# Reading a minibinder's interface with a TRM112-like protein

The surface this binder covers runs from the target's N-terminal helix to a neighbouring helix on one side and a long C-terminal loop on the other. It mixes hydrophobic side chains with lysines, asparagines and exposed backbone. The target is the multifunctional methyltransferase subunit TRM112-like protein from Myxobolidae, possibly just one domain of it.

Target sequence: MKLLVHNILKSNDPASKIGYPLKLQIDEKTELHINYNANTIKNLLTKIDYGVLCDVSRIAGYDKLPDMLPSPDQQDEEFLKMVHHALLEIDVVEGSLEDPDTGRVYQIHNGIPNMIIEFSHVKF

The binder is a helical minibinder of 88 residues that meets this surface mainly through its third and fourth helices.

Starting binder sequence: SIEIKLVKKLIKKVPKEPPLKQVLDEVVEEAGEEDENLFQKIDQKIYKFLKENNPDKSEEELKKLIKQFQAFIYKNLDDVAVEVLSEN

Here is the predicted structure of the unmutated complex.
């Protein structure tokens, strides 16, 4: 699971009022090589929650992102490459996602989050 | 909504053979343009669809089918999210 997907996932728990952000726990991660594209990263930055990305990138051991999103004129290529690495090149292989409202836990196995609630009672 | 755009992109990546494409098409057809929680609806429809269309299968057999569908959805979601969210 890329951290970009973490940034867009909401809890599927019907008892949850907000269900975002999901609380990430990482048991195993890997690093990917993804070809950099500056326009792709610029466009993603306009649509993601940067604060959430900073928080989970630090959980993943990647501390390079500044705490505050720089103004667009300060988003140089070095900054965009750091965002690219955090969003697309960190893959959570094993771990969990927790609903901050209800405490429901979704498991990540082989890089795939299990977000289906009705299957939780069937035990995979 | 972002979720409608994500599901529409997933439909283009799934096998055209049933049942996963059929489930995704039904979720999109039932959704309003501003609807959210579509992945929750997909979850419910996958389970219901497979249970209703495979009454002879054991829980273990159903779990294998469900796991294949989840793997296809969430494995493709990494790429689909880049495509949808990188659009102007």
């Amino acid at each position: 699971m890329k951290l970009l997907v973490h940034n867009i996932l909401k809890s599927n728990d019907p008892a949850s009022k907000i269900g975002y952000p999901l609380k990430l726990q990482i048991d195993e991660k890997t690093e990917l090589h993804i070809n950099y594209n500056a326009n792709t990263i610029k466009n993603l930055l306009t649509k993601i929650d940067y604060g959430v990305l900073c928080d989970v990138s630090r959980i993943a051991g990647y501390d390079k992102l500044p705490d505050m999103l720089p103004s667009p004129d300060q988003q140089d290529e070095e900054f965009l490459k750091m965002v690219h690495h955090a969003l697309l090149e960190i893959d959570v292989v094993e771990g969990s996602l927790e609903d901050p409202d209800t405490g429901r836990v979704y498991q990540i196995h082989n890089g795939i989050p299990n977000m289906i609630i009705e299957f939780s009672h069937v035990k995979f | 909504s972002i979720e409608i755009k994500l599901v529409k992109k997933l439909i283009k990546k799934v096998p055209k053979e049933p049942p996963l494409k059929q489930v995704l098409d039904e979720v999109v057809e039932e959704a309003g343009e501003e609807d959210e929680n579509l992945f929750q609806k997909i979850d419910q429809k996958i389970y219901k669809f497979l249970k209703e269309n495979n009454p002879d299968k054991s829980e273990e057999e159903l779990k294998k089918l469900i796991k294949q569908f989840q793997a296809f959805i969430y494995k493709n979601l990494d790429d689909v999210a880049v495509e949808v969210l990188s659009e102007n």

All structures and binding effects here come from a model, and none is an experimental finding. Each variant makes one replacement in the template, meaning the best design so far, and is compared with it.

## 1. Binder position 77

Q: Leu77, in helix 4, rests against the target's Val5. What happens with phenylalanine in place of Leu77?

A: Predicted binding is reduced. The ring reaches both Val5 and Ile8 on the target, but the binder's Leu6 loses Ile8. The larger side chain may simply displace an existing contact.

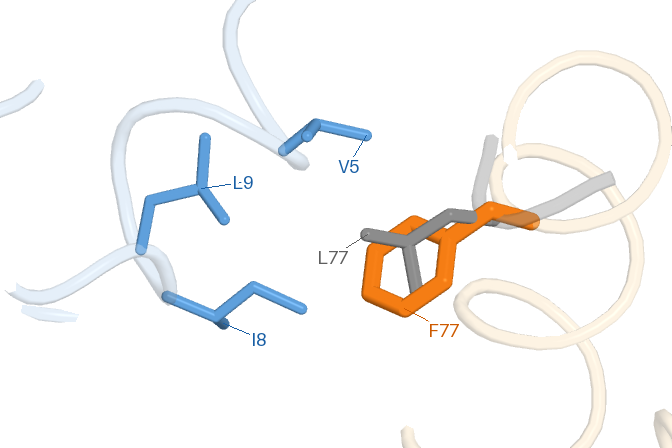
Phenylalanine in place of Leu77 near target Val5, Ile8 and Leu9, with the old side chain gray, the new one orange and target residues blue. Dashes in these pictures mark polar contacts in a single prediction; only those that persist from model to model count as bonds in the text.

## 2. Binder position 85

Q: Near the end of helix 4, Leu85 touches target Leu4 and Lys47, and its backbone hydrogen-bonds to that lysine. How does isoleucine in place of Leu85 fare?

A: It reduces predicted binding. Isoleucine meets target Asn43, Leu44 and Lys47, but gives up Leu4 and the hydrogen bond. The binder's Val82 also loses target Leu4. Branching next to the backbone probably fits this spot poorly.

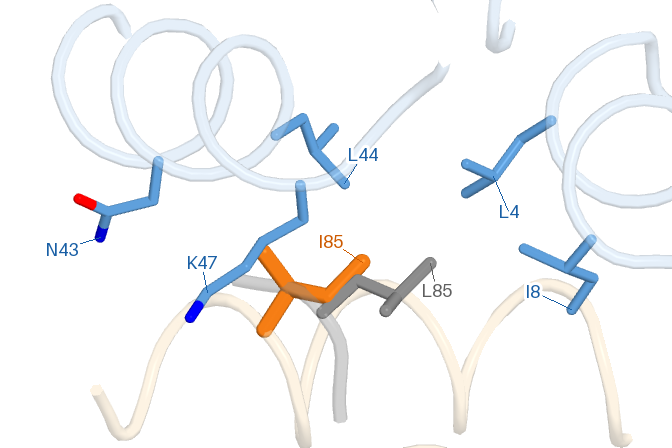
Isoleucine in place of Leu85, with target Leu4, Ile8, Asn43, Leu44 and Lys47.

## 3. Binder position 81

Q: Ala81, in helix 4, sits against the target's Leu4. What does methionine in place of Ala81 do?

A: The result is reduced predicted binding. Methionine spreads over target Leu4, Val5 and Ile8. The binder's Asp78 gains a salt bridge to target Lys2 but loses its hydrogen bond to that residue's backbone, and binder Leu6 again leaves target Ile8. The added bulk may disturb an already close fit.

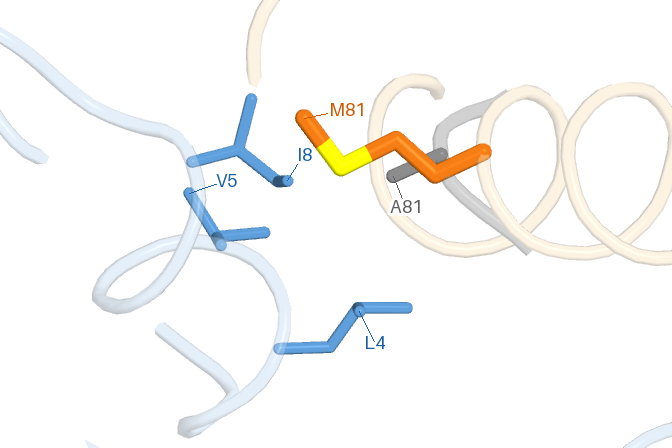
Methionine in place of Ala81, with target Leu4, Val5 and Ile8.

## 4. Binder position 85

Q: The template still has Leu85 against target Leu4 and Lys47. What follows from lysine in place of Leu85?

A: Predicted binding is sharply reduced, and the model cannot place the binder with confidence. There are no reliable contacts to read, but a positive charge would plausibly be unwelcome between a leucine and another lysine.

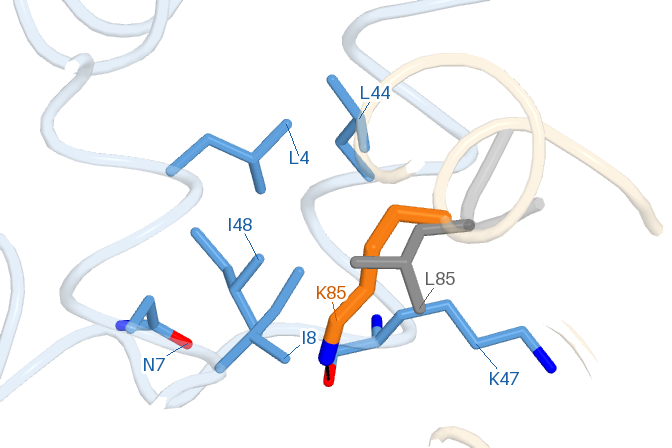
Lysine in place of Leu85, with target Leu4, Asn7, Ile8, Leu44, Lys47 and Ile48.

## 5. Binder position 85

Q: What about aspartate in place of Leu85, putting the opposite charge by target Leu4 and Lys47?

A: This too greatly reduces predicted binding and leaves the binder's placement uncertain. Since both charges fare badly, the likely problem is losing a hydrophobic side chain at a site that the nearby lysine does not make polar enough for an acid.

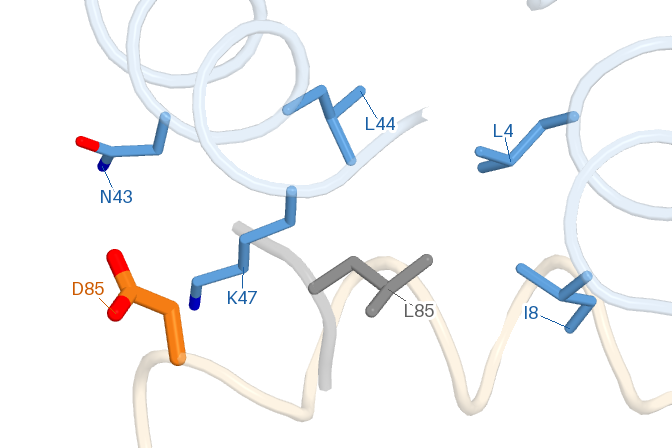
Aspartate in place of Leu85, overlaid on the template's pose, with target Leu4, Ile8, Asn43, Leu44 and Lys47.

## 6. Binder position 86

Q: Ser86, at the end of helix 4, touches target Thr40 and makes a backbone hydrogen bond to target Asn43. What comes of glycine in place of Ser86?

A: Predicted binding is improved, and this variant becomes the template. Glycine keeps the hydrogen bond and lets go of Thr40. Elsewhere, binder Lys75 reaches target Ile112 and binder Leu77 reaches target Ile8. The helix may settle a little differently, though the local contacts do not explain the gain.

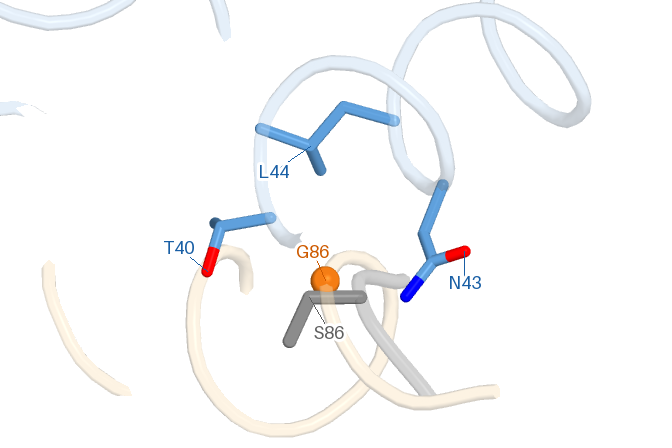
Glycine in place of Ser86, with target Thr40, Asn43 and Leu44.

## 7. Binder position 67

Q: Lys67, earlier in helix 4, lies against Phe124 at the target's C-terminus. How does the design respond to glutamate in place of Lys67?

A: Predicted binding improves, so the glutamate joins the template. It lies against target Phe119, and binder Ala71 now touches target Ile112. No salt bridge appears, so the benefit may come from how the helix sits against the loop.

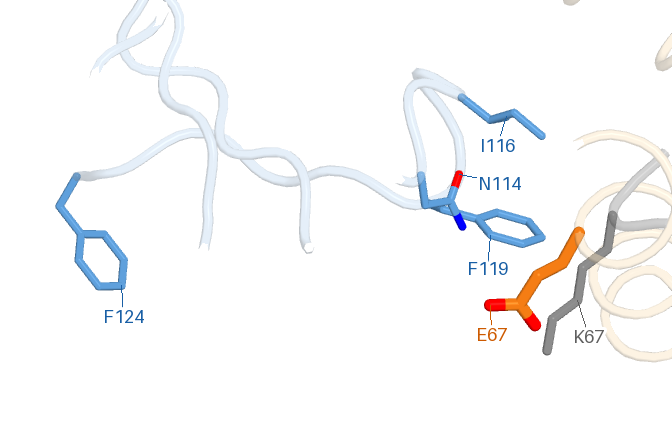
Glutamate in place of Lys67, with target Asn114, Ile116, Phe119 and Phe124.

## 8. Binder position 86

Q: Gly86 contacts the target only through its backbone hydrogen bond to Asn43. With Glu67 now present, what is the effect of serine in place of Gly86?

A: Predicted binding is reduced, and glycine stays. Serine regains target Thr40, but binder Gln70 loses target Pro113 and Asn114, and binder Ala71 loses target Ile112. Glycine thus outperforms serine in both backgrounds, perhaps through effects farther along the helix.

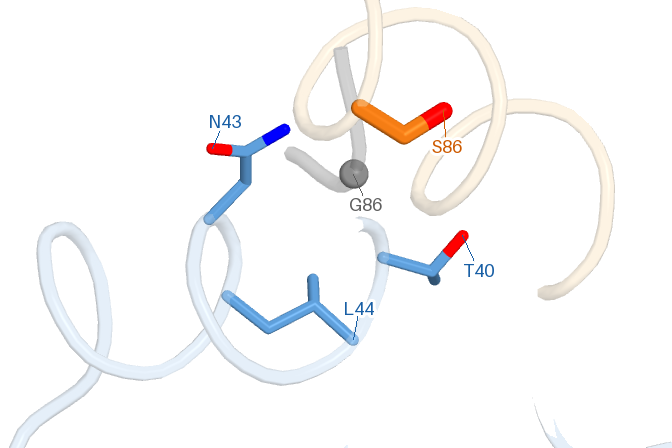
Serine in place of Gly86, with target Thr40, Asn43 and Leu44.

## 9. Binder position 85

Q: In the current template, Leu85 leans on target Lys47 and hydrogen-bonds to it through the backbone. Where does methionine in place of Leu85 lead?

A: Predicted binding is essentially unchanged, so leucine remains. Methionine keeps both interactions and adds target Leu4 and Ile8, while binder Glu67 and Gln70 lose contacts with the C-terminal loop. The site seems to accept a long hydrophobic side chain that does not branch beside the backbone.

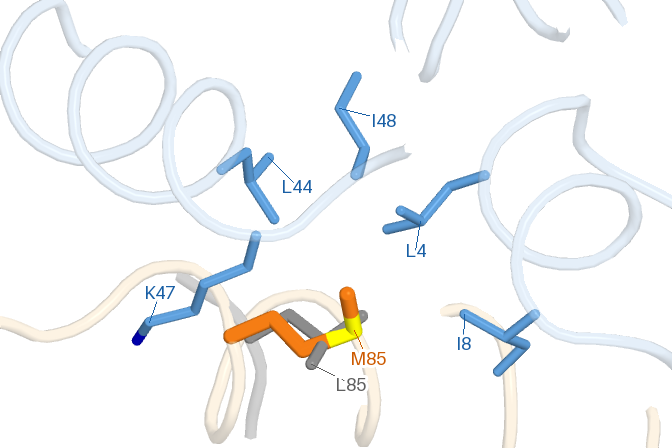
Methionine in place of Leu85, with target Leu4, Ile8, Leu44, Lys47 and Ile48.

## 10. Binder position 40

Q: In helix 3, Gln40 touches the target's Asn12 and hydrogen-bonds to its backbone. What happens with leucine in place of Gln40?

A: This replacement improves predicted binding and is carried forward. Leucine still touches Asn12 and adds target Ile117 and Phe119. Binder Asp43, Gln44 and Tyr47 also gather on that phenylalanine. Covering these hydrophobic groups apparently outweighs the hydrogen bonds to target Asn12 lost by binder positions 40 and 43.

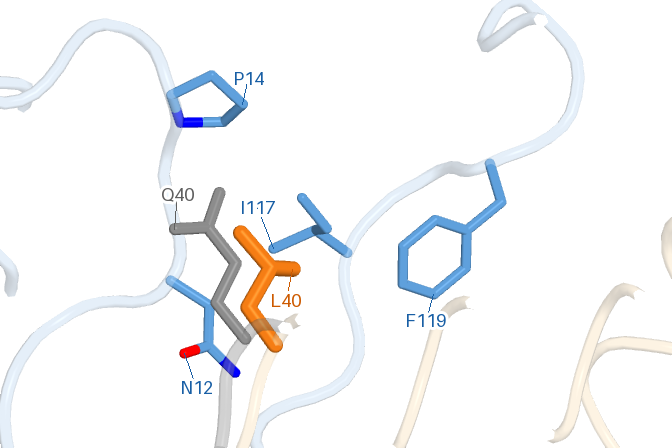
Leucine in place of Gln40, with target Asn12, Pro14, Ile117 and Phe119.

## 11. Binder position 74

Q: Tyr74, midway along helix 4, lies on target Pro113 and Met115. How does leucine in place of Tyr74 compare?

A: Predicted binding is strongly reduced. Leucine touches the same partners, although binder Glu67 loses a hydrogen bond to target Asn114 and binder Asp78 loses target Met1. Aromatic rings often stack well on proline and methionine, and leucine probably cannot supply that broad, flat face.

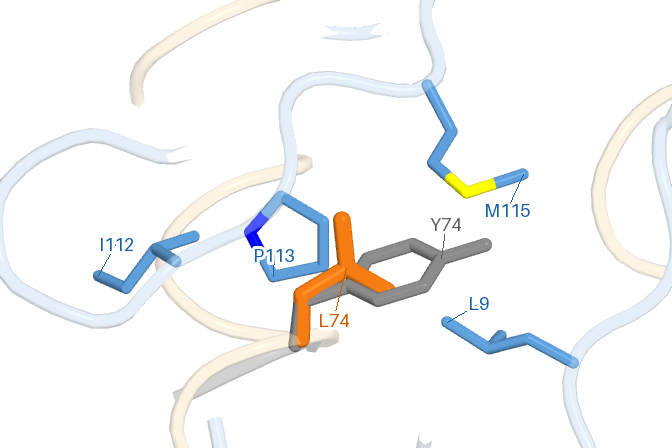
Leucine in place of Tyr74, with target Leu9, Ile112, Pro113 and Met115.

## 12. Binder position 66

Q: Ile66, in helix 4, nestles against target Ile116 and Phe119. What is the result of methionine in place of Ile66?

A: Predicted binding stays about the same, and the template keeps isoleucine. Methionine contacts the same residues, suggesting that hydrophobic character matters more here than exact shape.

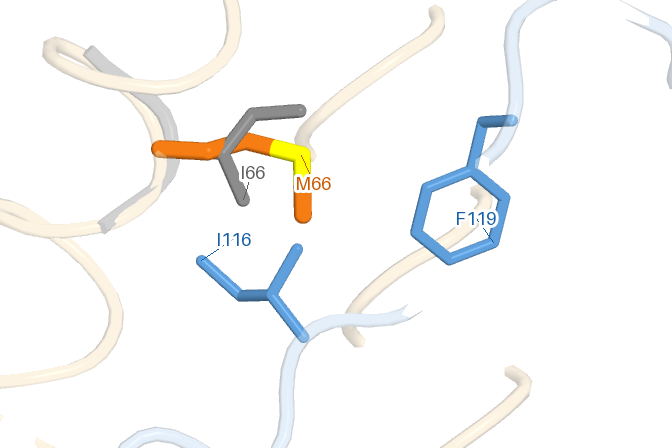
Methionine in place of Ile66, with target Ile116 and Phe119.

## 13. Binder position 78

Q: Asp78, in helix 4, touches target Met1, Lys2 and Val5, hydrogen-bonds to the Lys2 backbone, and sits near the like-charged target Asp91. What does methionine in place of Asp78 bring?

A: It brings a large reduction in predicted binding. Methionine touches target Lys2, Leu4 and Val5, but the hydrogen bond is gone. The binder shifts, and its Leu40 loses target Ile117. Aspartate likely anchors the binder at the start of the target's first helix, which appears to be worth the nearby repulsion.

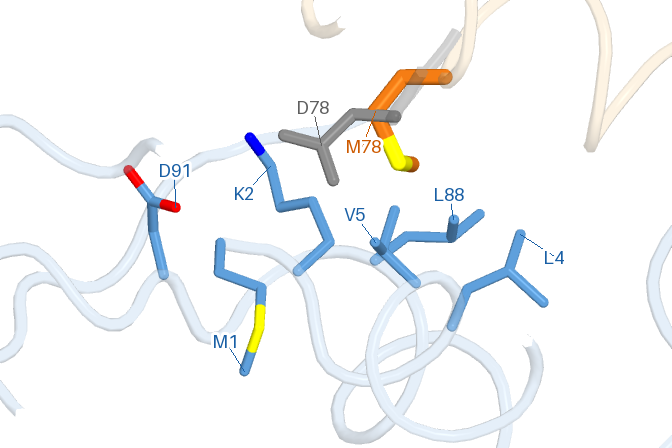
Methionine in place of Asp78, with target Met1, Lys2, Leu4, Val5, Leu88 and Asp91.

## 14. Binder position 75

Q: Lys75, in helix 4, brushes the target's Ile112. What about arginine in place of Lys75?

A: Predicted binding is effectively unchanged, and lysine is retained. Arginine touches the same isoleucine, presumably because either residue can offer a hydrocarbon stem while leaving its charge in water.

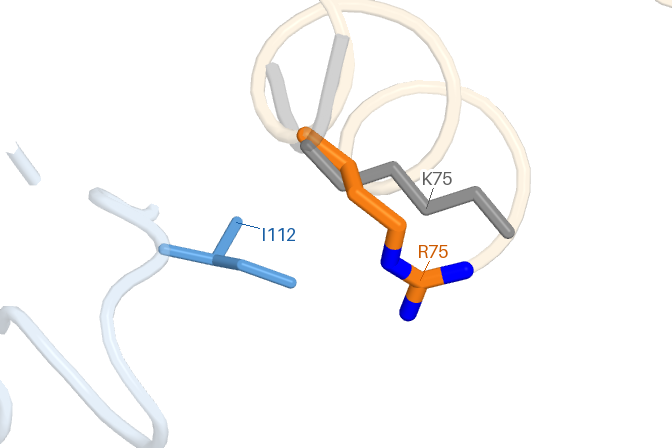
Arginine in place of Lys75, with target Ile112.

## 15. Binder position 86

Q: Gly86 still makes its backbone hydrogen bond to target Asn43. How does aspartate in place of Gly86 fare?

A: Predicted binding is about level, so the template stands. Aspartate keeps that bond and adds hydrogen bonds to target Thr40 and Asn43, perhaps just repaying the cost of shedding water. The site evidently has room for a side chain, so size alone cannot explain serine's result.

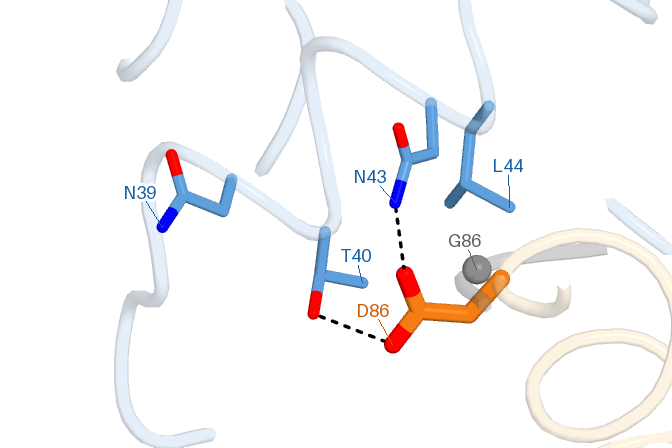
Aspartate in place of Gly86, with target Asn39, Thr40, Asn43 and Leu44.

## 16. Binder position 70

Q: Gln70, in helix 4, touches target Met115 and Ile116 and hydrogen-bonds to the Met115 backbone. What follows from lysine in place of Gln70?

A: Predicted binding is markedly reduced. Lysine keeps the hydrogen bond and Ile116 but no longer packs against Met115, and binder Ala71 loses target Ile112. These changes look modest for such a drop. One possibility is that a charge is costly to bury where a neutral amide fits.

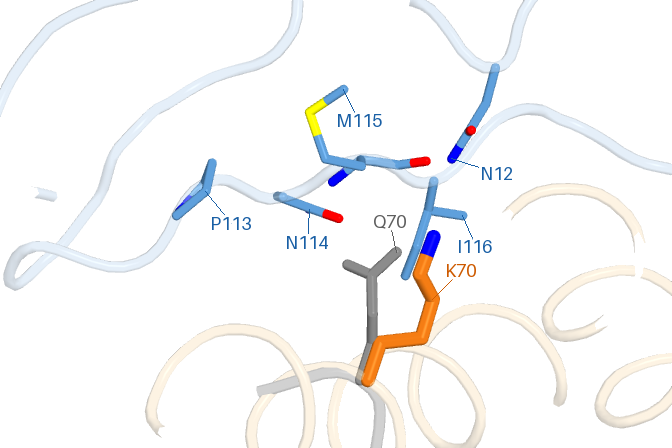
Lysine in place of Gln70, with target Asn12, Pro113, Asn114, Met115 and Ile116.

## 17. Binder position 77

Q: Leu77 still rests on the target's Val5. What happens with proline in place of Leu77?

A: Predicted binding is heavily reduced. Proline holds no consistent contact with the target, the binder moves, and its Leu40, Asp43 and Gln44 lose partners in the C-terminal loop. Lacking a backbone NH, proline probably distorts the helix that carries most of the interface.

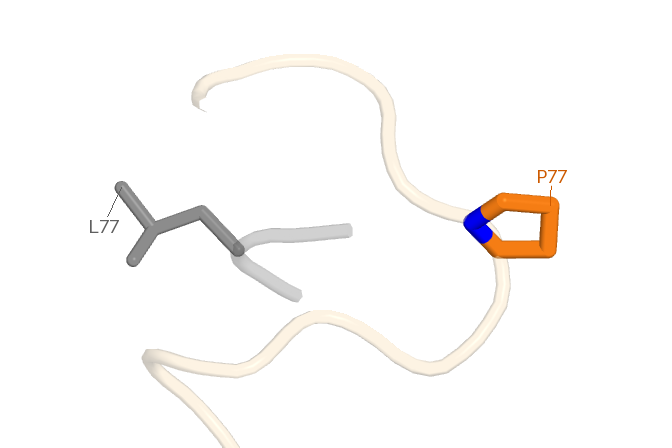
Proline in place of Leu77, with the template overlaid on the new pose and no target residue near enough to draw.

## What this target wants from a binder

The best design is the one from variant 10, with leucine in place of Gln40, glutamate in place of Lys67 and glycine in place of Ser86. Its predicted binding is greatly improved over the start, and its interface is modelled with confidence.

Final binder sequence: SIEIKLVKKLIKKVPKEPPLKQVLDEVVEEAGEEDENLFLKIDQKIYKFLKENNPDKSEEELKKLIEQFQAFIYKNLDDVAVEVLGEN

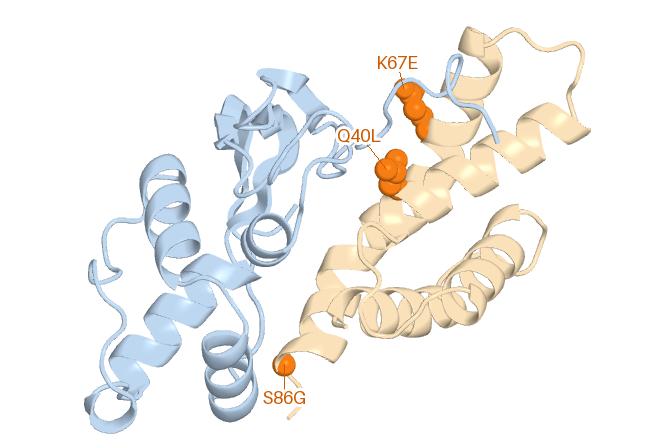
The final complex, with the target pale blue, the binder pale orange and the side chains that differ from the start as orange spheres.

Along the target's C-terminal loop, the predictions favor hydrophobic cover: leucine at binder position 40, isoleucine or methionine at 66, and tyrosine at 74 against target Pro113 and Met115. They also prefer neutral glutamine at binder position 70 and glutamate at 67 over lysine at either, while 75 takes lysine or arginine.

At the target's helices, they favor aspartate at binder position 78 to hold the backbone of target Lys2, leucine at 77 and a small alanine at 81. Binder position 85 does best with leucine or methionine, and 86 with glycine or aspartate.

The changes to avoid, according to the predictions, are a charge or isoleucine at binder position 85, extra bulk at 77 or 81, proline at 77, and plain hydrophobic stand-ins for Tyr74 or Asp78. Touching more target residues does not by itself improve predicted binding.